# An antibody at the surface of variola glutaredoxin-2

The surface this antibody covers on glutaredoxin-2, from Variola virus, includes a helix with exposed acidic side chains, the loop leading into it, and a neighbouring hydrophobic patch. All structures and binding outcomes described here are computed, not measured.

Target sequence: MKNVLIIFGKPYCSICENVSEAVEELKSEYDILHVDILSFFLKDGDSSMLGDVKRGTLIGNFAAHLSNYIVSIFKYNPQTKQMAFVDINKSLDFTKTDKSLVNLEILKSEIEKANYGVWPPVTE

Starting antibody variable domains: VH: QVQLVQSGAEVKKPGASVKVSCKASGYTFTFIFVHWVRQAPGQGLEWMGYIFVDLGVTKYAQNFQDRVTMTRDTSISTAYMELSRLRSDDTAVYYCARNSAETDDFGLMGYWGQGTTVTVSS VL: DIVMSQSPSSLSASVGDRVTITCKSSQSLKSFRNGQSRLAWYQQKPGKSPKLLIYWASNRASGVPDRFSGSGSGTDFTLTISSLQPEDFATYYCQQIKNDFTFGQGTKLEIK

Folding the sequences together gives this model.
């Protein structure tokens, strides 16, 4: 079973567009799930690729990253049911305006080194 | 409530440089893209580039790549555009514009400065 | 490079008329995530800054009157003013917001 990449984004969001489009190039290695944050918050999340991961856990992890470029990526292992936050900040190149805003080589490295069960650093 | 106030009109000779300022007031927030757009007399709007204020990162339109510099000073909420080696066809109104707070689309120009007229003549 | 073409370049109309302005892009502007098109419309009155009217093809910006509507998808777009008012005589620009944010050349709407 492939690990799942979960892309949380908003409508009318240029970075969300670019990240989602770029991540699709990784579909040979991962199953890709594109999630609209508002739809997910307003309804119970239901995705067969996520197994029994609770919606409240996903909302909590997304809320910890609300101030970072709007879009968030999580790596999910459906066999172990563990999640890892993928720090996309280093992969974003704002000298670009389309999907090449995402440096796929850097992003693949950040996905591979993301540790399951390790959340972003607690500040304050 | 967001307002963009630009510096005053400039008259320059060919070969000189001009630096236009754009000061933001109102609510302060992150994720700010300031665009520069010019309009020659009787002509349409021409995108020159942007600066992502948060990181100071820039992207310039190809036509301006070798002559434009965009900078910012976050301590006074001000962005700058400098155009060098001026020619008579650089005579235009220069606008700063900021991404709208209504969406998260950084190309969508929801707030505009009043414009700065730059005249290049001998 | 995404090229934007507007038509007509100018038109004359009377208060109360229904007006349509068209804009074509050289490439599809459709969003990957939701299929809506990444196109904006701006209004500019003489001596004034542009004002955002429509974003993502059909969404009115805050404070824009209901008589303005945007339609179209992919490469072909229309701005409609359903009943012209005296304050609507201006130049209108489309802009693609997918990549490098190019503008159409403008359409000047004059009073007849």
């Amino acid at each position: 079973m492939k690990n799942v990449l979960i892309i949380f984004g908003k409508p009318y969001c240029s970075i969300c567009e670019n990240v989602s489009e770029a991540v699709e190039e990784l579909k040979s290695e991962y199953d890709i799930l594109h999630v609209d944050i508002l739809s997910f918050f307003l309804k119970d999340g239901d995705s067969s690729m996520l197994g029994d991961v609770k919606r409240g856990t996903l909302i909590g992890n997304f809320a910890a990253h609300l101030s970072n470029y709007i879009v968030s990526i999580f790596k999910y292992n459906p066999q172990t049911k563990q999640m890892a936050f993928v720090d996309i900040n280093k992969s974003l190149d704002f000298t670009k305006t389309d999907k090449s805003l995402v440096n796929l080589e850097i992003l693949k490295s950040e996905i591979e080194k993301a540790n399951y069960g390790v959340w972003p650093p607690v500040t304050e | 409530q967001v307002q963009l106030v630009q510096s005053g009109a400039e008259v320059k000779k060919p070969g000189a440089s001009v630096k236009v300022s754009c000061k933001a007031s109102g609510y302060t927030f992150t994720f700010i893209f300031v665009h520069w757009v010019r309009q020659a007399p009787g002509q349409g709007l021409e995108w020159m580039g942007y600066i992502f204020v948060d990181l100071g990162v820039t992207k310039y339109a190809q036509n301006f790549q070798d002559r434009v510099t965009m900078t910012r000073d976050t301590s006074i909420s001000t962005a700058y555009m400098e155009l060098s080696r001026l020619r008579s066809d650089d005579t235009a109104v220069y606008y700063c514009a900021r991404n709208s707070a209504e969406t998260d689309d950084f190309g969508l120009m929801g707030y505009w400065g009043q414009g700065t007229t730059v005249t290049v003549s001998s | 490079d995404i090229v934007m073409s507007q038509s007509p370049s100018s038109l004359s109309a009377s208060v109360g008329d229904r007006v349509t302005i068209t804009c074509k892009s050289s490439q599809s502007l459709k969003s990957f995530r939701n299929g809506q098109s990444r196109l904006a419309w701006y209004q500019q009155k003489p001596g004034k800054s542009p004002k955002l009217l429509i974003y993502w093809a059909s969404n009115r910006a805050s404070g824009v009157p209901d008589r303005f509507s945007g339609s179209g998808s992919g490469t072909d777009f229309t701005l409609t003013i359903s009943s012209l008012q005296p304050e609507d005589f201006a130049t209108y620009y489309c802009q693609q917001i997918k990549n490098d944010f190019t503008f159409g050349q403008g359409t000047k709407l004059e009073i007849k």

Numbering runs sequentially along each chain and follows no antibody scheme. The heavy chain covers the patch around target I15, I70 and F94, while the light chain lies along target Y12 and the helix carrying E17, E21 and E24. Each candidate is made from the running best, initially the starting design, and its swaps carry forward only if predicted binding improves.

## The heavy-chain loops and the helix face

The first candidate is heavy-chain F31N+D104G. F31 rests against target I15, Y69 and I70, while D104 forms a salt bridge with target K10 and backbone hydrogen bonds with Y12 and S14. Set against the running best, its predicted binding is worse. N31 only grazes target I70, and G104 makes a backbone hydrogen bond with target I15. Losing hydrophobic cover and a charge pair together may explain the decline.

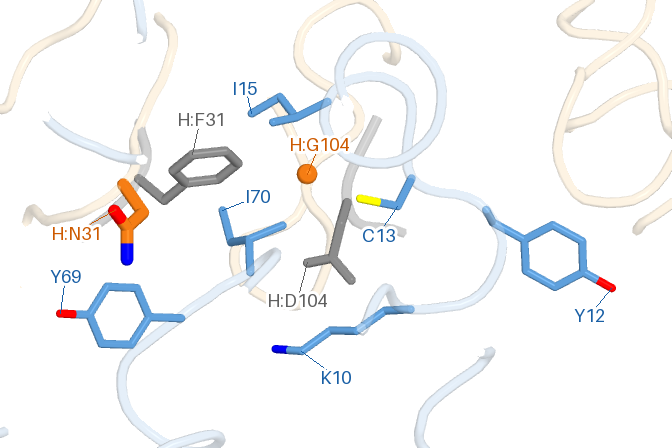
Heavy-chain F31N+D104G near target K10, Y12, I15, Y69 and I70, with old side chains gray, new ones orange and target residues blue. Each close-up shows one of several predicted models, with close polar atoms joined by dashes; the text goes by what most predictions agree on, which may be fewer bonds.

Next comes heavy-chain T103Y + light-chain F32R. T103 touches target Y12, and F32 lies across target S20, E21, E24 and H34, its backbone bonded to E17. This candidate is predicted to engage the target far less tightly than the running best. Y103 finds no stable contact, and R32 gains salt bridges with target E21 and E24 but loses the backbone bond. The new charge pairs apparently cannot offset the losses, though either swap could be responsible.

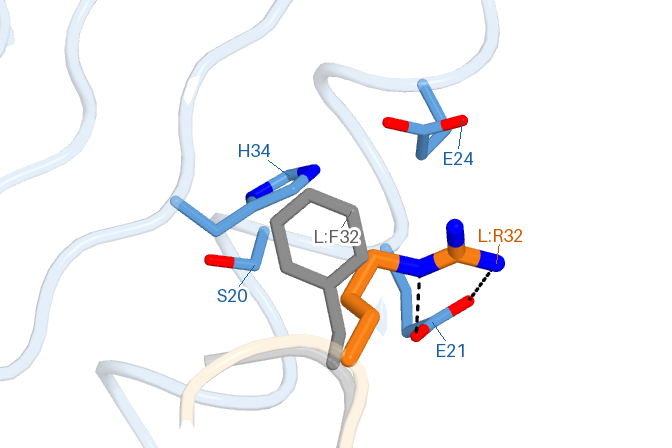
Light-chain F32R near target S20, E21, E24 and H34, with the old binder overlaid on the new pose.

Heavy-chain F31M + light-chain S31R replaces the ring against target I15, Y69 and I70, and a serine hydrogen-bonded to target E17. If these swaps are made, binding is likely to be far poorer. The complex cannot be modelled reliably, so there are no contacts to explain why.

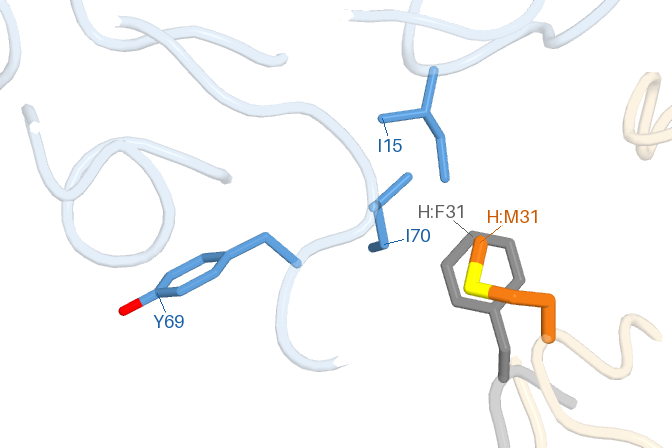
Heavy-chain F31M with target I15, Y69 and I70.

Heavy-chain D104G + light-chain N99D changes the partner of target K10 and an asparagine that bonds to target T97 and touches D98. Versus the running best, this is probably an equally good binder, and neither swap is kept. G104 merely brushes target I70, while D99 retains the hydrogen bond but puts negative charge beside target D98. The tie suggests that the salt bridge to target K10 is dispensable.

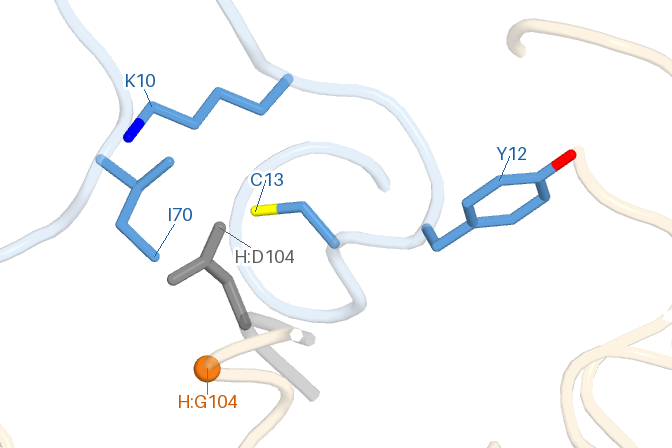
Heavy-chain D104G with target K10, Y12, C13 and I70.

Light-chain R33S+Y55F changes an arginine that lies against target G9, C16, E17 and S20, with hydrogen bonds to E17, S20 and V35, and a tyrosine resting on target Y12. The model suggests that affinity falls far below that of the running best. No dependable binding geometry emerges. Losing the arginine's reach may matter, but that remains a guess.

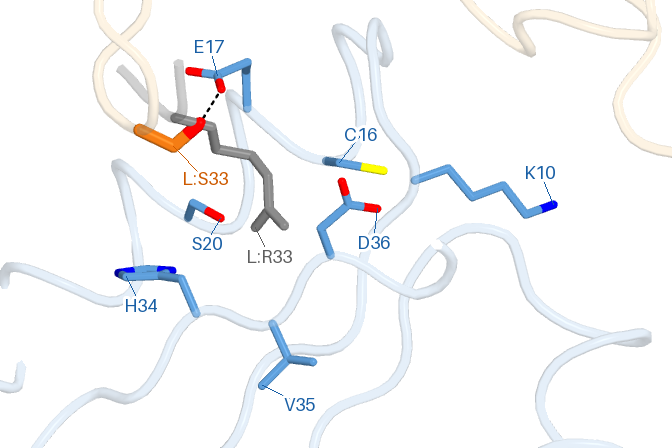
Light-chain R33S with target C16, E17, S20, H34 and V35.

## The hydrophobic patch and the first light-chain loop

In heavy-chain F31N+G107W, the ring against target I15, Y69 and I70 is replaced along with a glycine that has no lasting target contact. The predicted verdict is an improved binder, which becomes the running best. N31 touches target I70, and W107 settles against target S14, I15, T97 and L101, the surface heavy-chain F106 covered at the start. Heavy-chain D104 loses its salt bridge. The broad tryptophan ring plausibly fills this patch better, although its effect is not isolated.

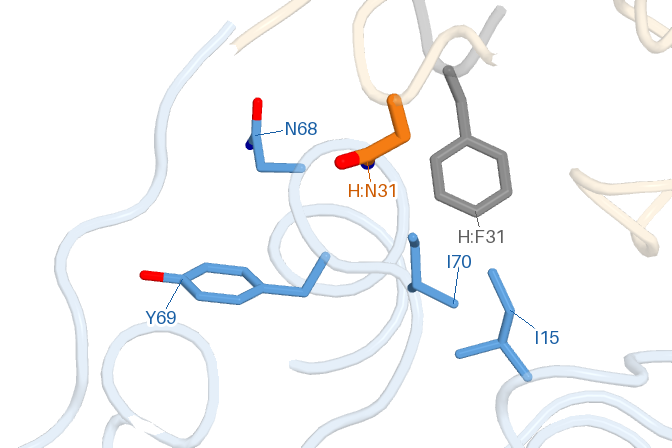
Heavy-chain F31N with target I15, N68, Y69 and I70.

Heavy-chain F106D + light-chain R33Y follows. F106 now touches target K10 and I70, while R33 has salt bridges to target E17 and D36 alongside its hydrogen bonds. Compared with the running best, computed binding is worse. D106 pairs with target K10 but leaves I70, and Y33 bonds to target S20 but cannot form salt bridges. Neighbouring light-chain F32 also loses contact with target S20 and E24, so a looser fit along the helix may contribute.

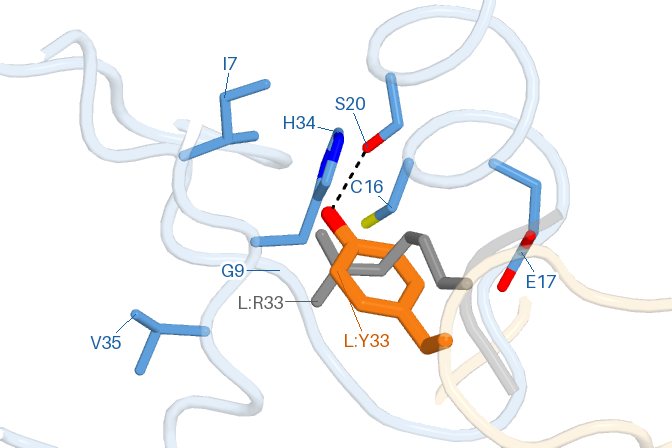
Light-chain R33Y with target C16, E17, S20, H34 and V35.

Heavy-chain F52Y + light-chain N34S alters a ring against target F94 and an asparagine bonded to the backbone of target P11. The binder bearing these swaps is expected to engage the target more tightly, and it becomes the running best. Y52 keeps the ring contact, S34 bonds to target E17 through both backbone and side chain, and heavy-chain W107 now reaches target F94. The short serine may suit the space beside the helix, though the tyrosine could share the credit.

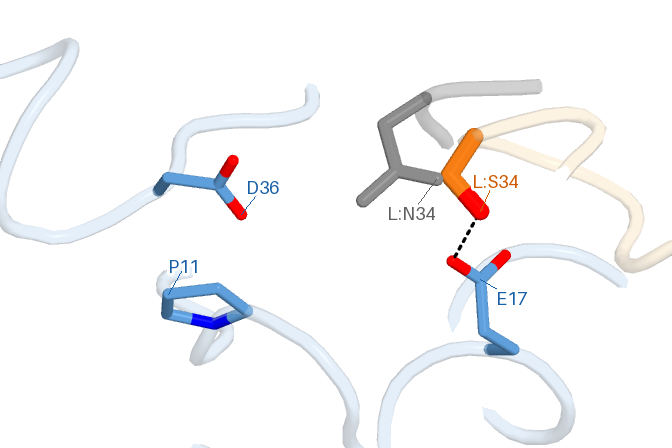
Light-chain N34S with target P11, E17 and D36.

## Along the acidic helix

In heavy-chain V57L + light-chain F32K, the outgoing valine touches target F94 and T95, and the phenylalanine covers target S20, E21 and E24. Versus the running best, this is probably the weaker binder. L57 retains only target T95, and K32 meets only target E21, forming a salt bridge. Broad contact from a ring may be worth more here than charge pairing.

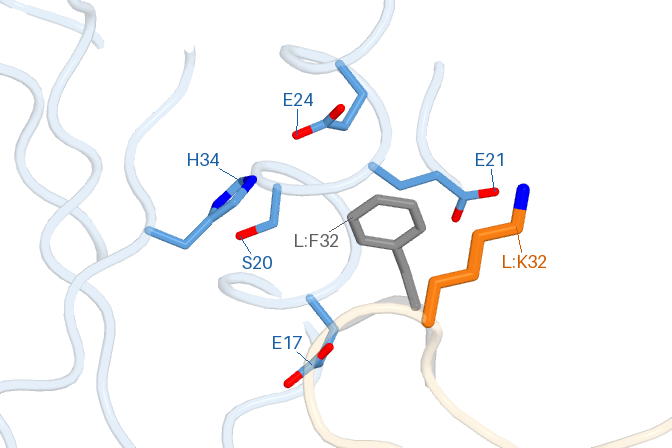
Light-chain F32K with target E17, S20, E21, E24 and H34.

Light-chain F32R+W56S replaces that same phenylalanine and a tryptophan spanning target Y12, C13, S14 and E17. The model suggests that this leaves affinity much lower than before. R32 touches target E24 and makes a backbone bond to E17, while S56 reaches only target Y12. Removing both aromatic surfaces probably strips away much of the light chain's close fit.

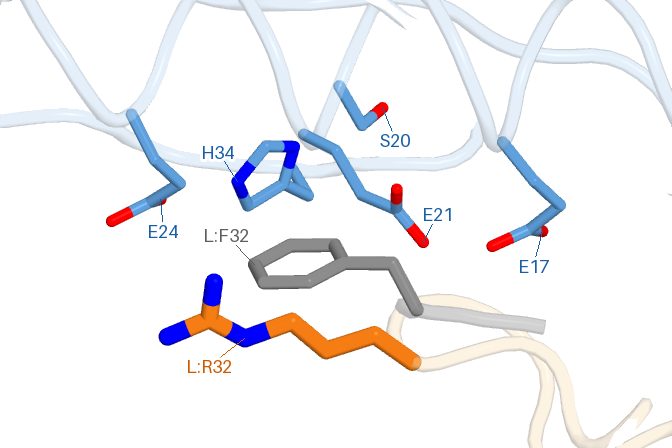
Light-chain F32R with target E17, S20, E21, E24 and H34.

Consider heavy-chain D104G + light-chain R33V. By now D104 simply rests against target K10, while R33 bonds to that residue's backbone, touches target H34, and holds target E17 by a salt bridge and a backbone bond. The predicted verdict is a slightly improved binder, and both swaps join the running best. G104 skims target P11 to C13. V33 keeps the backbone bond and nestles against target E17 and H34, and heavy-chain N31 gains a bond to the backbone of target N68. A compact side chain seems sufficient at light-chain 33 in this setting.

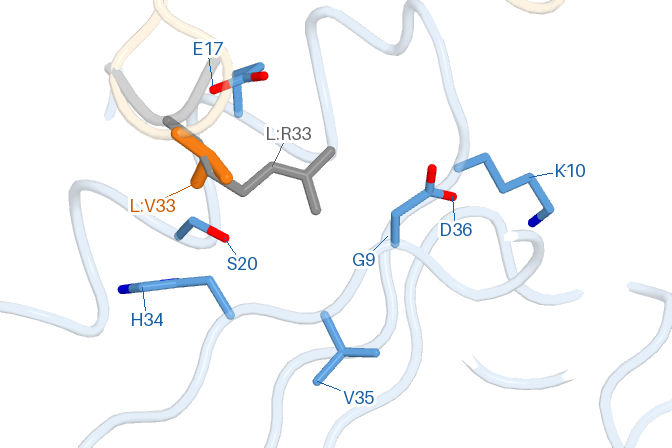
Light-chain R33V with target K10, E17, S20, H34 and D36.

## Around the start of the helix

Heavy-chain F106P + light-chain K98Y changes a ring against target I70 and a lysine that scarcely reaches target N18 and T97. The computed verdict is an equivalent binder, so the running best stands. P106 touches target I15 and I70, while Y98 only grazes target T97. Proline seems able to supply the modest nonpolar contact needed here.

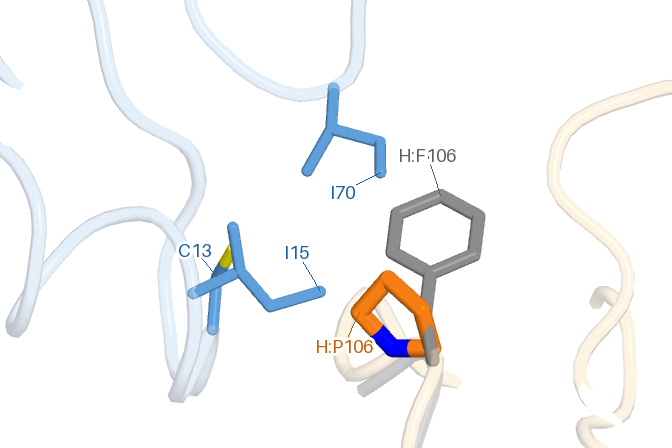
Heavy-chain F106P with target C13, I15 and I70.

Light-chain V33D+W56Y replaces the valine against target E17 and H34 and the tryptophan against target Y12, C13 and E17. Judged against the running best, predicted binding is far worse. Y56 adds hydrogen bonds to target C13, S14 and E17. D33 bonds to target S20 but brings negative charge close to E17, which also loses its backbone bond from light-chain F32. Repulsion, a smaller ring, or both may outweigh the added bonds.

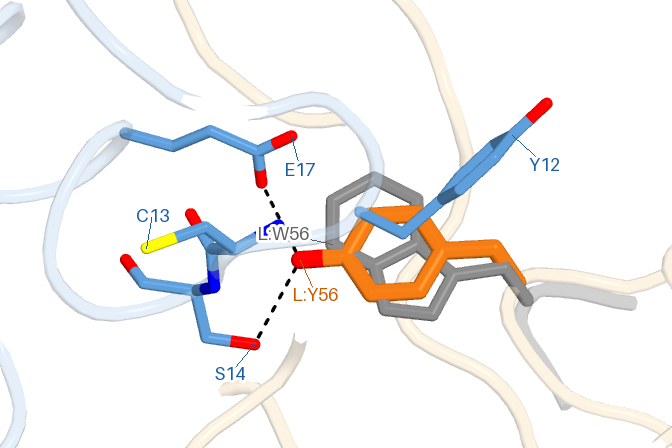
Light-chain W56Y with target Y12, C13, S14 and E17.

Heavy-chain T58A+F106P alters a threonine at the fringe of target F94 and T95, together with the ring against target I70. This candidate is modelled to engage the target about as tightly as the running best, and is not carried forward. A58 stays at the fringe, and P106 again meets target I15 and I70, consistent with both positions tolerating these smaller residues.

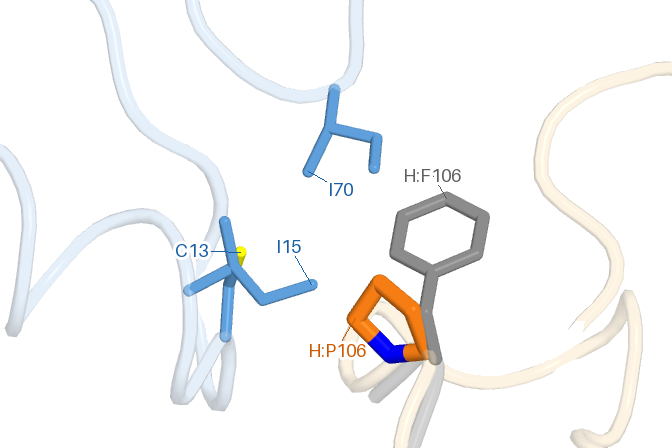
Heavy-chain F106P beside target C13, I15 and I70.

## What this surface wants from a binder

The overall best carries heavy-chain F31N+F52Y+D104G+G107W and light-chain R33V+N34S. It is predicted to bind far better than the start, with a confidently modelled interface.

Final sequences: VH: QVQLVQSGAEVKKPGASVKVSCKASGYTFTNIFVHWVRQAPGQGLEWMGYIYVDLGVTKYAQNFQDRVTMTRDTSISTAYMELSRLRSDDTAVYYCARNSAETGDFWLMGYWGQGTTVTVSS VL: DIVMSQSPSSLSASVGDRVTITCKSSQSLKSFVSGQSRLAWYQQKPGKSPKLLIYWASNRASGVPDRFSGSGSGTDFTLTISSLQPEDFATYYCQQIKNDFTFGQGTKLEIK

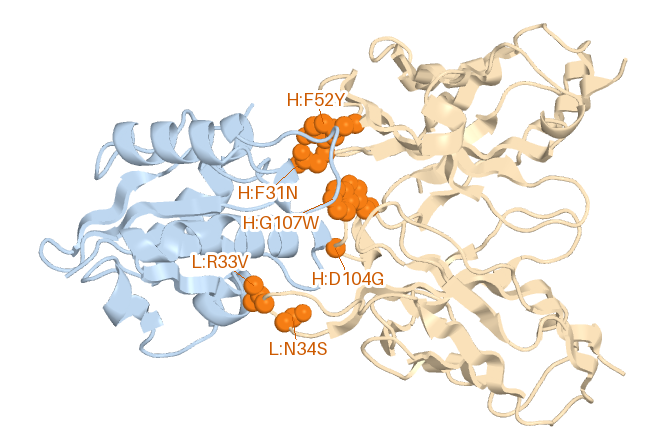
The whole final complex, with the target pale blue, the binder pale orange and side chains that differ from the start as orange spheres.

The predictions favor aromatic cover over the hydrophobic patch: tryptophan at heavy-chain 107 against target I15, F94, T97 and L101, supported by heavy-chain F33, Y50 and Y52. They also favor keeping light-chain F32 along the helix and light-chain W56 across target Y12, C13 and E17.

Near target E17, the favored combination is a compact nonpolar residue at light-chain 33 and a small hydrogen-bond donor at light-chain 34, with the loop backbone supplying further bonds. Polar contacts complete the interface, from heavy-chain D105 and light-chain R38 to target S14, and from light-chain N99 and D100 to target T97. Heavy-chain 104 can do without a side chain, and heavy-chain 106 accepts proline with W107 beside it.

The predictions argue against trading light-chain F32 for a positive residue just because the helix is acidic, shrinking light-chain W56, or placing an acid beside target E17. Serine and tyrosine at light-chain 33 also appear only in candidates predicted to bind worse. Because every candidate pairs two swaps, each of these single-position preferences remains an inference.